Student: The target is the putative TonB box-like protein.

Target sequence: MFYRHYKGNDYYVLGVVKQGVNPEKAKGYLSATHTETGHVQPVFLYENGFHANIDDSLILYIDTQGNYWLRPEEMFFEYVEVDGQSVRRFTPFNPRTMGGN

Starting minibinder sequence: SLEEALDEFFEALARDGDRFSPEEIEMLRRIFTNLKKKFKAGGSSDPAPPFRLLDDDDDDPASQFKRFLAWLTQDILSQQ

Structure prediction before any mutation:
Amino acid sequence: MFYRHYKGNDYYVLGVVKQGVNPEKAKGYLSATHTETGHVQPVFLYENGFHANIDDSLILYIDTQGNYWLRPEEMFFEYVEVDGQSVRRFTPFNPRTMGGN
Amino acid sequence: SLEEALDEFFEALARDGDRFSPEEIEMLRRIFTNLKKKFKAGGSSDPAPPFRLLDDDDDDPASQFKRFLAWLTQDILSQQ
Repeated sequence: MFYRHYKGNDYYVLGVVKQGVNPEKAKGYLSATHTETGHVQPVFLYENGFHANIDDSLILYIDTQGNYWLRPEEMFFEYVEVDGQSVRRFTPFNPRTMGGN
Repeated sequence: SLEEALDEFFEALARDGDRFSPEEIEMLRRIFTNLKKKFKAGGSSDPAPPFRLLDDDDDDPASQFKRFLAWLTQDILSQQ
């Protein structure tokens, strides 16, 4: 699903990353940057979905430059105050209607 | 080749005809074309590739990219 950050950048959400890694279920991994720590960490690819050795549920998303990101799920879906207004940090959109032109 | 892998990815997504609009495909193509560039080891101090399959004996970047996109196609299409 596509999301627009309140500063105007667009992203595609790949999925939710679950806590815990079972090596027997991992088919591969990708490396993503955690927005809050700045560290690059592995995200393991299961048959369906994503897992990592994490303390929190994370959103895995990709930017228009091809970079993978991890952000705490609560933070991804929270509201932020911008110029006295409460707005979503990330707003879902359909490119057909909102700038995919 | 990496470009063949990318073309196969979008052909697979298009077979599910109504899942993605043309505008959605255009955005995904922009995103994954840029991911492809990172996979070509375009940087001189390149880190490991953006992903790796754990039971894969093939170190060829195009094969790795193709297999990743195949996995991603299945994951995307299963999110119903």

Tutor: Every structure here, and every verdict on whether an edit strengthens, weakens or preserves binding, is computed rather than measured.

Student: What does Trp71Glu do to the binder?

Tutor: Computed binding goes down sharply. Trp71, in the binder's third helix, rests against target Leu45, Gly49 and Phe50 and hydrogen-bonds to the backbone of target Tyr46. With glutamate, the binder cannot be placed reliably. This largely nonpolar patch probably suits an aromatic ring much better than a charge.

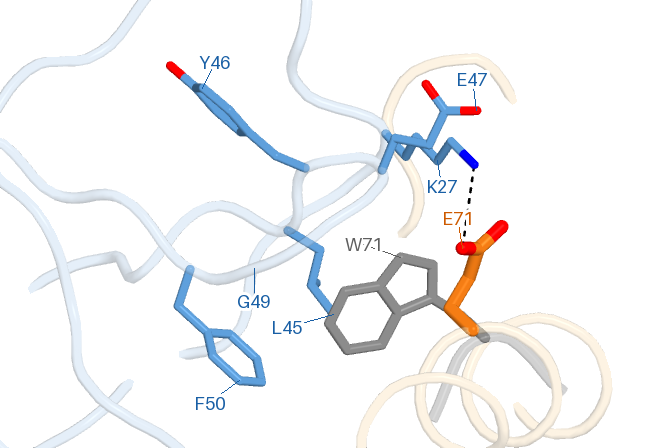
Trp71Glu near target Leu45, Tyr46 and Phe50, with the old side chain gray, the new one orange and target residues blue. These views use one predicted model apiece and draw its polar contacts as dashes; the description keeps to bonds found in a majority of the models.

Student: How about Lys38Gln, in the second helix?

Tutor: The modelled interaction gets weaker. Lysine lies against target Gly66 and Asn67 and hydrogen-bonds to the latter. Glutamine keeps that bond and adds one to the backbone of target Gln65, but loses the packing, which suggests that lysine's long chain is useful here.

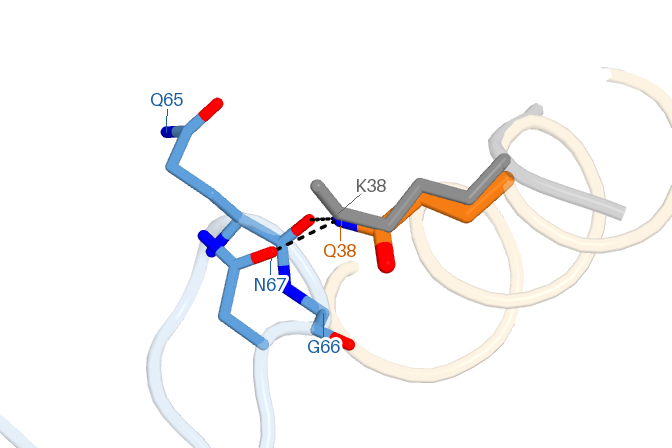
Lys38Gln beside target Gln65, Gly66 and Asn67.

Student: And Ser45Asn?

Tutor: Computed binding goes up, and this becomes the working design. Neither residue at this loop position makes a lasting contact with the target. Binder Lys38 gains a hydrogen bond to the backbone of target Gly66, so the benefit may be indirect, though the contacts do not show how.

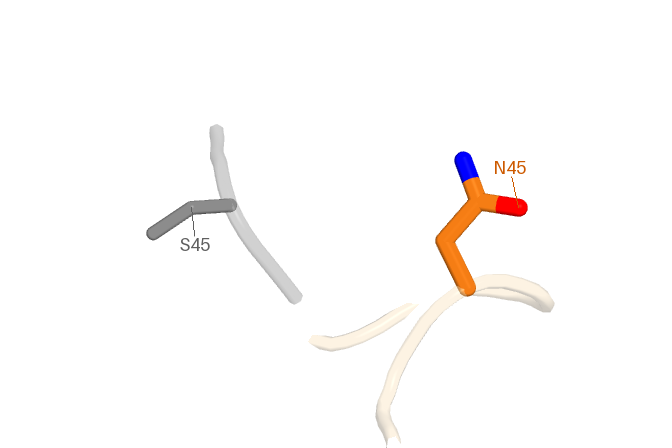
Ser45Asn, with the old binder overlaid on the new pose and no target residue near enough to draw.

Student: What happens with Glu23Arg + Leu54Phe?

Tutor: The calculation strongly disfavors the pair. In the second helix, binder position 23 leaves target Pro95 and Arg96 for Phe93 and a salt bridge with Asp10, but its positive charge now sits near target Arg4. In the binder's loop, Phe54 keeps leucine's contacts with target Ala26 through Tyr29 and adds target Phe44. Binder Pro49 also loses its hold on target Tyr29 and Ser31. This round cannot separate the two edits.

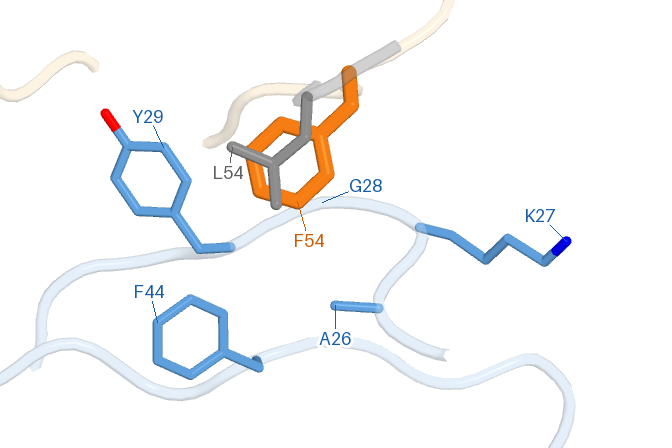
Leu54Phe beside target Ala26 through Tyr29 and Phe44.

Student: What about Met27Ile + Leu35Gln, both in the second helix?

Tutor: They are predicted to be very harmful together. Ile27 keeps methionine's contacts with target Phe2, Asp10 and Phe93 but misses Pro95. Gln35 gives up leucine's contact with target Tyr68, while meeting target Ile62 and hydrogen-bonding to the Gly66 backbone. Lost nonpolar packing at either site could outweigh the new bond.

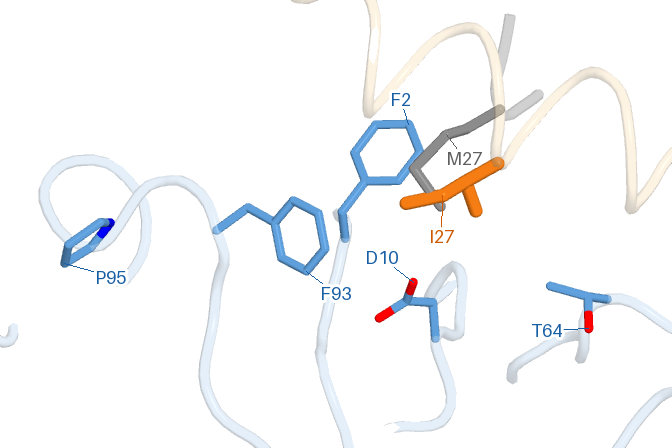
Met27Ile among target Phe2, Asp10, Phe93 and Pro95.

Student: How does Glu23Gln + Arg52Tyr fare?

Tutor: The modelled interaction gets much weaker. The local contacts do not explain it: Gln23 still meets target Pro95 and Arg96, and Tyr52, in the loop, keeps arginine's packing and backbone hydrogen bond with target Tyr29. Elsewhere, binder Leu35 and Lys38 lose contacts with target Gly66, and binder Pro49 with target Tyr29.

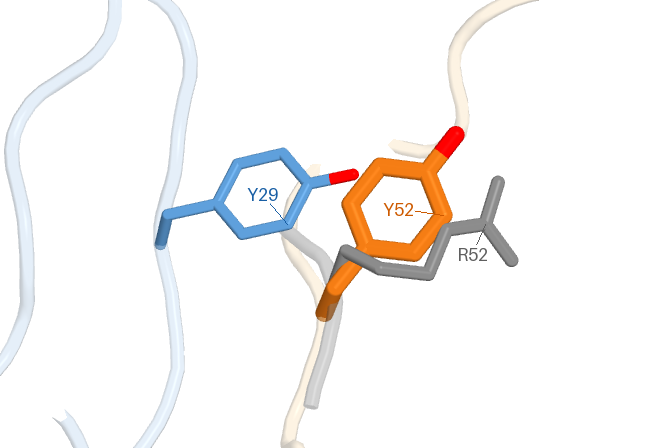
Arg52Tyr next to target Tyr29.

Student: What does Leu54Phe do alone?

Tutor: Computed binding drops steeply in this working design. Like leucine, phenylalanine lies along target Ala26 through Tyr29, with a backbone hydrogen bond to Lys27, and it also reaches target Phe44. Binder Lys38 loses its bond to target Gly66, but other contacts appear, so the cause is unclear. An added contact is no guarantee of a gain.

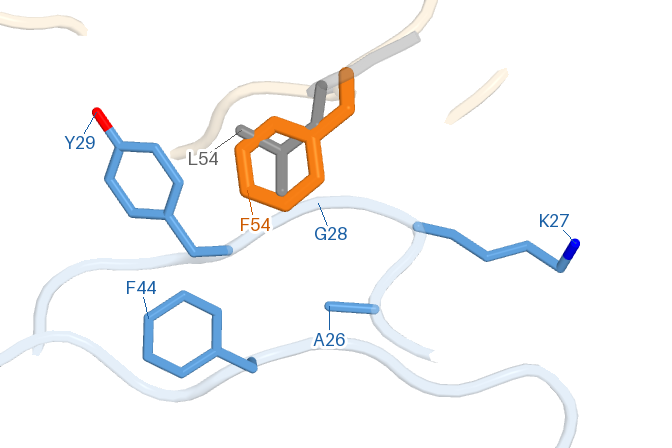
Leu54Phe with target Lys27, Tyr29 and Phe44.

Student: And Leu72Glu + Asp75Asn, in the third helix?

Tutor: That is strongly disfavored by the calculation. Beforehand, binder Leu72 just grazes target Leu14, and binder Asp75 rests on target Phe50. The variant has no dependable bound arrangement to inspect. Replacing leucine with a charge might disturb the binder's own packing, but neither edit is tested alone.

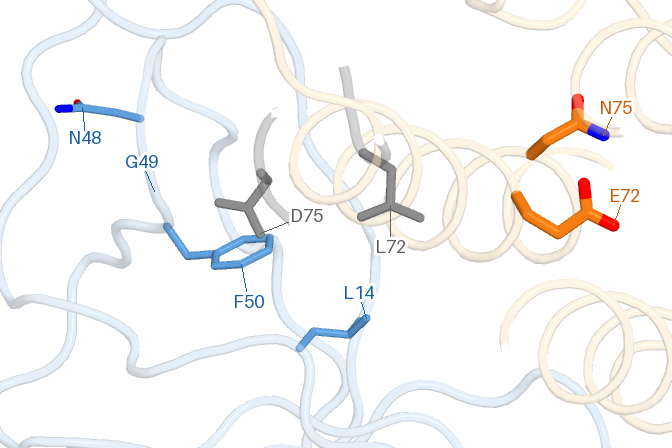
Leu72Glu + Asp75Asn overlaid on the earlier design's pose, near target Leu14, Asn48 and Phe50.

Student: What comes of Leu28Phe + Leu35Val?

Tutor: Computed binding goes far down. In the second helix, Phe28 meets target Phe2 and Tyr12 just as leucine does, while the shorter Val35 keeps target Gly66 but loses Tyr68. Binder Met27 also slips off target Phe93. Both replacements for Leu35 lose the same tyrosine contact, hinting that leucine's reach matters, although each comes with another edit.

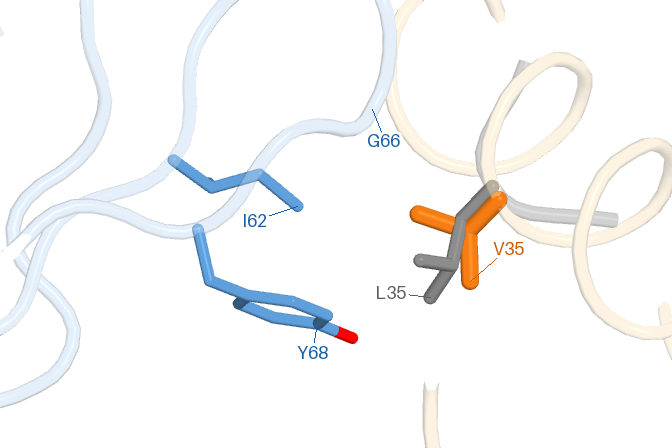
Leu35Val near target Ile62, Gly66 and Tyr68.

Student: How about Glu24Gln + Asp75Ile?

Tutor: The modelled interaction gets stronger, and both edits join Ser45Asn in the working design. Gln24, in the second helix, keeps glutamate's contacts with target Phe2 and Pro95. Ile75 keeps target Phe50 and adds Asn48. Binder Phe20 and Ile76 also settle against target Phe2 and Tyr12, respectively. Removing negative charges beside nonpolar groups plausibly makes these surfaces easier to bury, but the credit belongs to the pair.

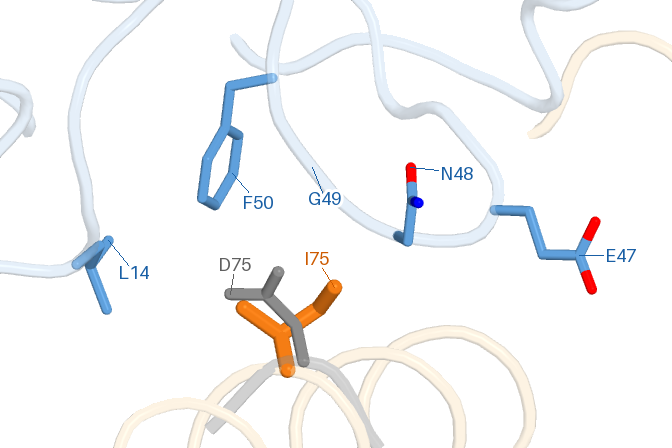
Asp75Ile beside target Asn48, Gly49 and Phe50.

Student: What does Met27Ile + Leu53Ile do?

Tutor: It is predicted to be very harmful. Binder Met27 now touches target Phe2, Asp10, Tyr11 and Phe93, and isoleucine loses Tyr11. Binder loop position 53 only skims the target with either side chain. Nearby, binder Pro49 loses its packing against target Tyr29 and its hydrogen bonding to Ser31, so the disturbance seems to extend beyond the edited sites.

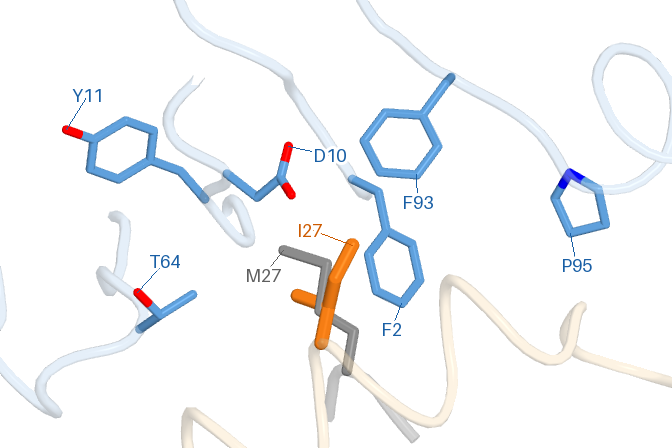
Met27Ile among target Phe2, Asp10, Tyr11 and Phe93.

Student: And Leu54Phe on the current working design?

Tutor: This time computed binding is about unchanged, and the working design keeps leucine. The ring again adds target Phe44 to the existing contacts, while binder Arg30 loses touch with target Thr64. The contacts do not explain the contrast with the earlier round, but the edit's cost evidently depends on the rest of the binder.

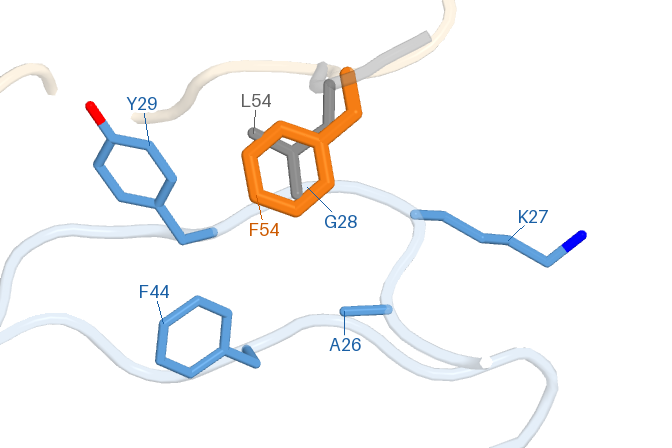
Leu54Phe alongside target Ala26 through Tyr29 and Phe44.

Student: What about Leu35Gln + Leu54Phe?

Tutor: The modelled interaction becomes far weaker. Gln35 again trades target Tyr68 for Ile62 and a bond to the Gly66 backbone, while binder Phe54 adds target Phe44. Binder Lys38 and Pro49 lose hydrogen bonds to target Gly66 and Ser31, respectively. Since Leu54Phe alone is harmless here, suspicion falls on the polar Gln35, by itself or in combination.

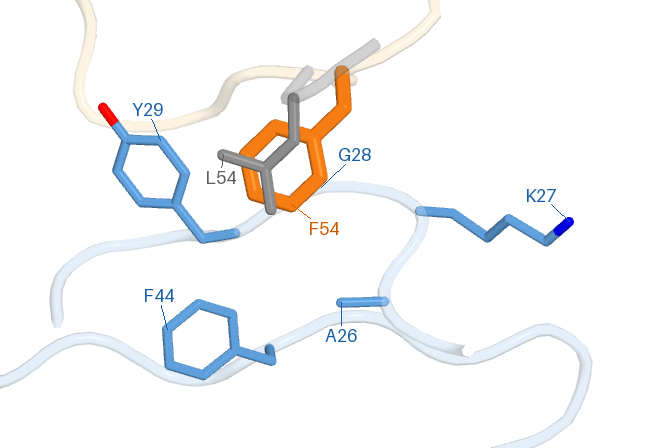
Leu54Phe near target Lys27, Gly28, Tyr29 and Phe44.

Student: How does Met27Ile fare by itself?

Tutor: Computed binding falls sharply, so this edit needs no partner to do harm. Contact with target Tyr11 disappears again, as does the bonding between binder Pro49 and target Ser31. Methionine is long and flexible, whereas isoleucine branches close to the backbone and probably fits less well among these aromatic residues, despite being hydrophobic too.

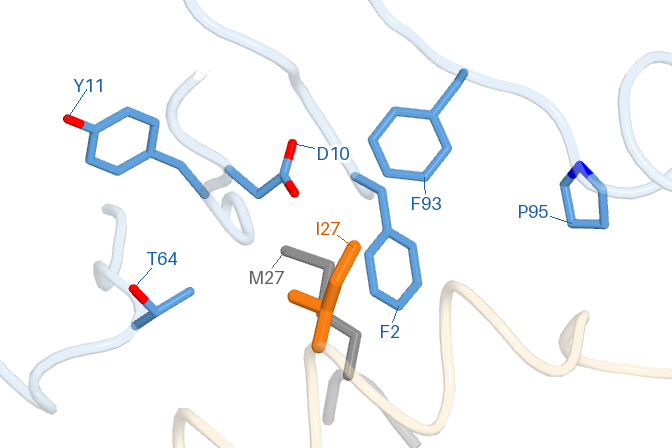
Met27Ile with target Phe2, Tyr11 and Phe93.

Student: And Trp71Phe?

Tutor: It is predicted to be harmless, though no gain, so the working design keeps tryptophan. Phenylalanine stays against target Leu45 and Phe50 but loses both the packing and the hydrogen bond with target Tyr46. Set beside the glutamate round, this suggests that the nonpolar ring matters more than the bond.

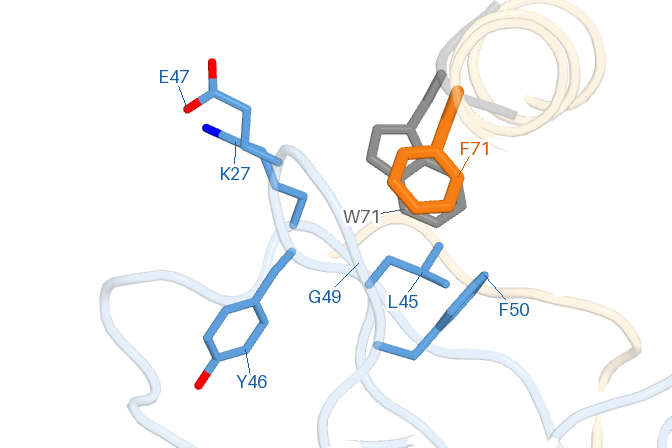
Trp71Phe near target Leu45, Tyr46 and Phe50.

Student: What happens with Ala48Asn, in the loop?

Tutor: The calculation disfavors it. Alanine only brushes target Ser31 and Val40, while asparagine sits more fully against Val40. Elsewhere, binder Ile75 loses target Phe50. A polar amide beside valine may shed water without gaining a hydrogen bond in return.

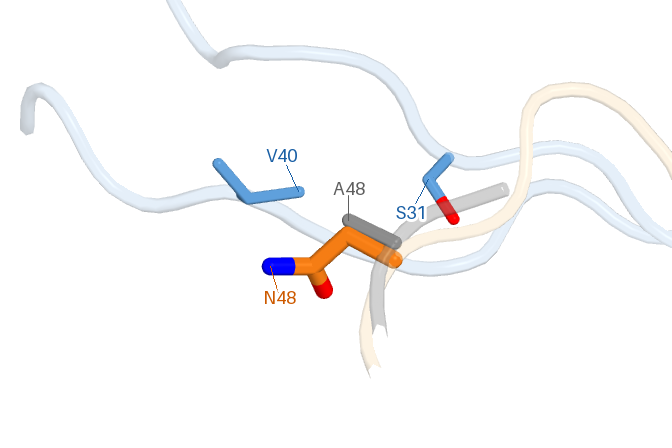
Ala48Asn beside target Ser31 and Val40.

Student: How about Arg30Ser + Phe68Gln?

Tutor: Computed binding goes down. In the second helix, arginine leans on target Thr64, which serine scarcely reaches. In the third, binder Phe68 rests on target Leu45, whereas glutamine instead hydrogen-bonds to target Tyr68. Binder Leu28 and Leu35 also lose target Tyr12 and Tyr68, respectively. New polar contacts seem not to repay the lost packing, though either edit could be responsible.

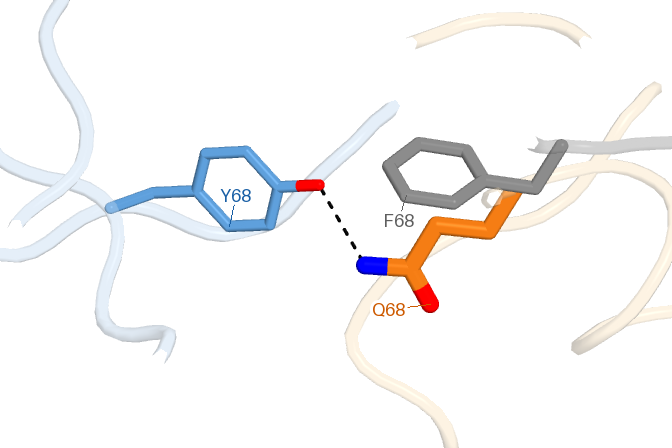
Phe68Gln near target Tyr68, with the old binder overlaid on the new pose.

Student: What does Leu54Phe + Trp71Phe do?

Tutor: The modelled interaction stays about as strong, and neither edit is carried forward. Binder Phe54 adds target Phe44, while binder Phe71 keeps target Leu45 and Phe50 and loses Tyr46. That matches how each behaves alone in this working design.

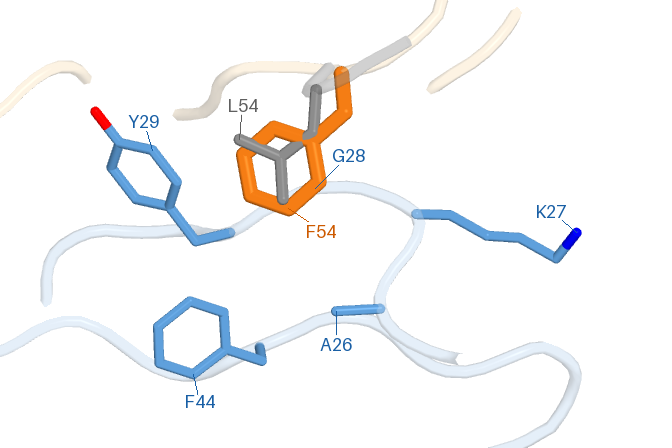
Leu54Phe next to target Ala26, Tyr29 and Phe44.

Student: Which design is best overall?

Tutor: The one carrying Glu24Gln + Ser45Asn + Asp75Ile. Its computed binding is far above that of the start, and its interface is predicted with confidence.

Final sequence: SLEEALDEFFEALARDGDRFSPEQIEMLRRIFTNLKKKFKAGGSNDPAPPFRLLDDDDDDPASQFKRFLAWLTQIILSQQ

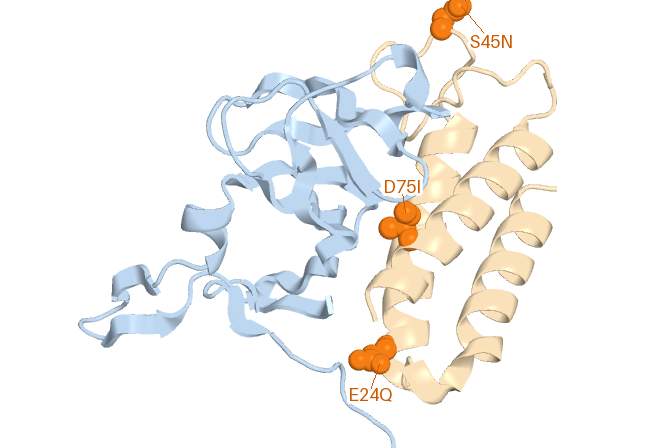
The whole final complex, with the target pale blue, the binder pale orange and the side chains from Glu24Gln + Ser45Asn + Asp75Ile as orange spheres.

Student: So what does this target want from a binder?

Tutor: In the binder's second helix, the predictions favor flexible Met27 among target Phe2, Tyr11 and Phe93, long Lys38 beside target Gly66 and Asn67, and probably nonpolar Leu35 against target Tyr68. In the loop, binder Pro49, Arg52 and Leu54 pair their backbones with target Ser31, Tyr29 and Lys27, while binder Asn45 seems to help indirectly. In the third helix, the predictions favor an aromatic residue at position 71, tryptophan or phenylalanine, against target Leu45 and Phe50, probably supported by binder Phe68. Uncharged Gln24 and Ile75 are favored together over the binder's original acids.

For the binder, the calculations argue against glutamate at 71, isoleucine at 27, glutamine at 38 and asparagine at 48, and, from paired edits only, against a shorter or polar residue at 35. Phenylalanine at 54 is neutral at best. Above all, they suggest avoiding edits that give up well-fitted packing for an extra hydrogen bond.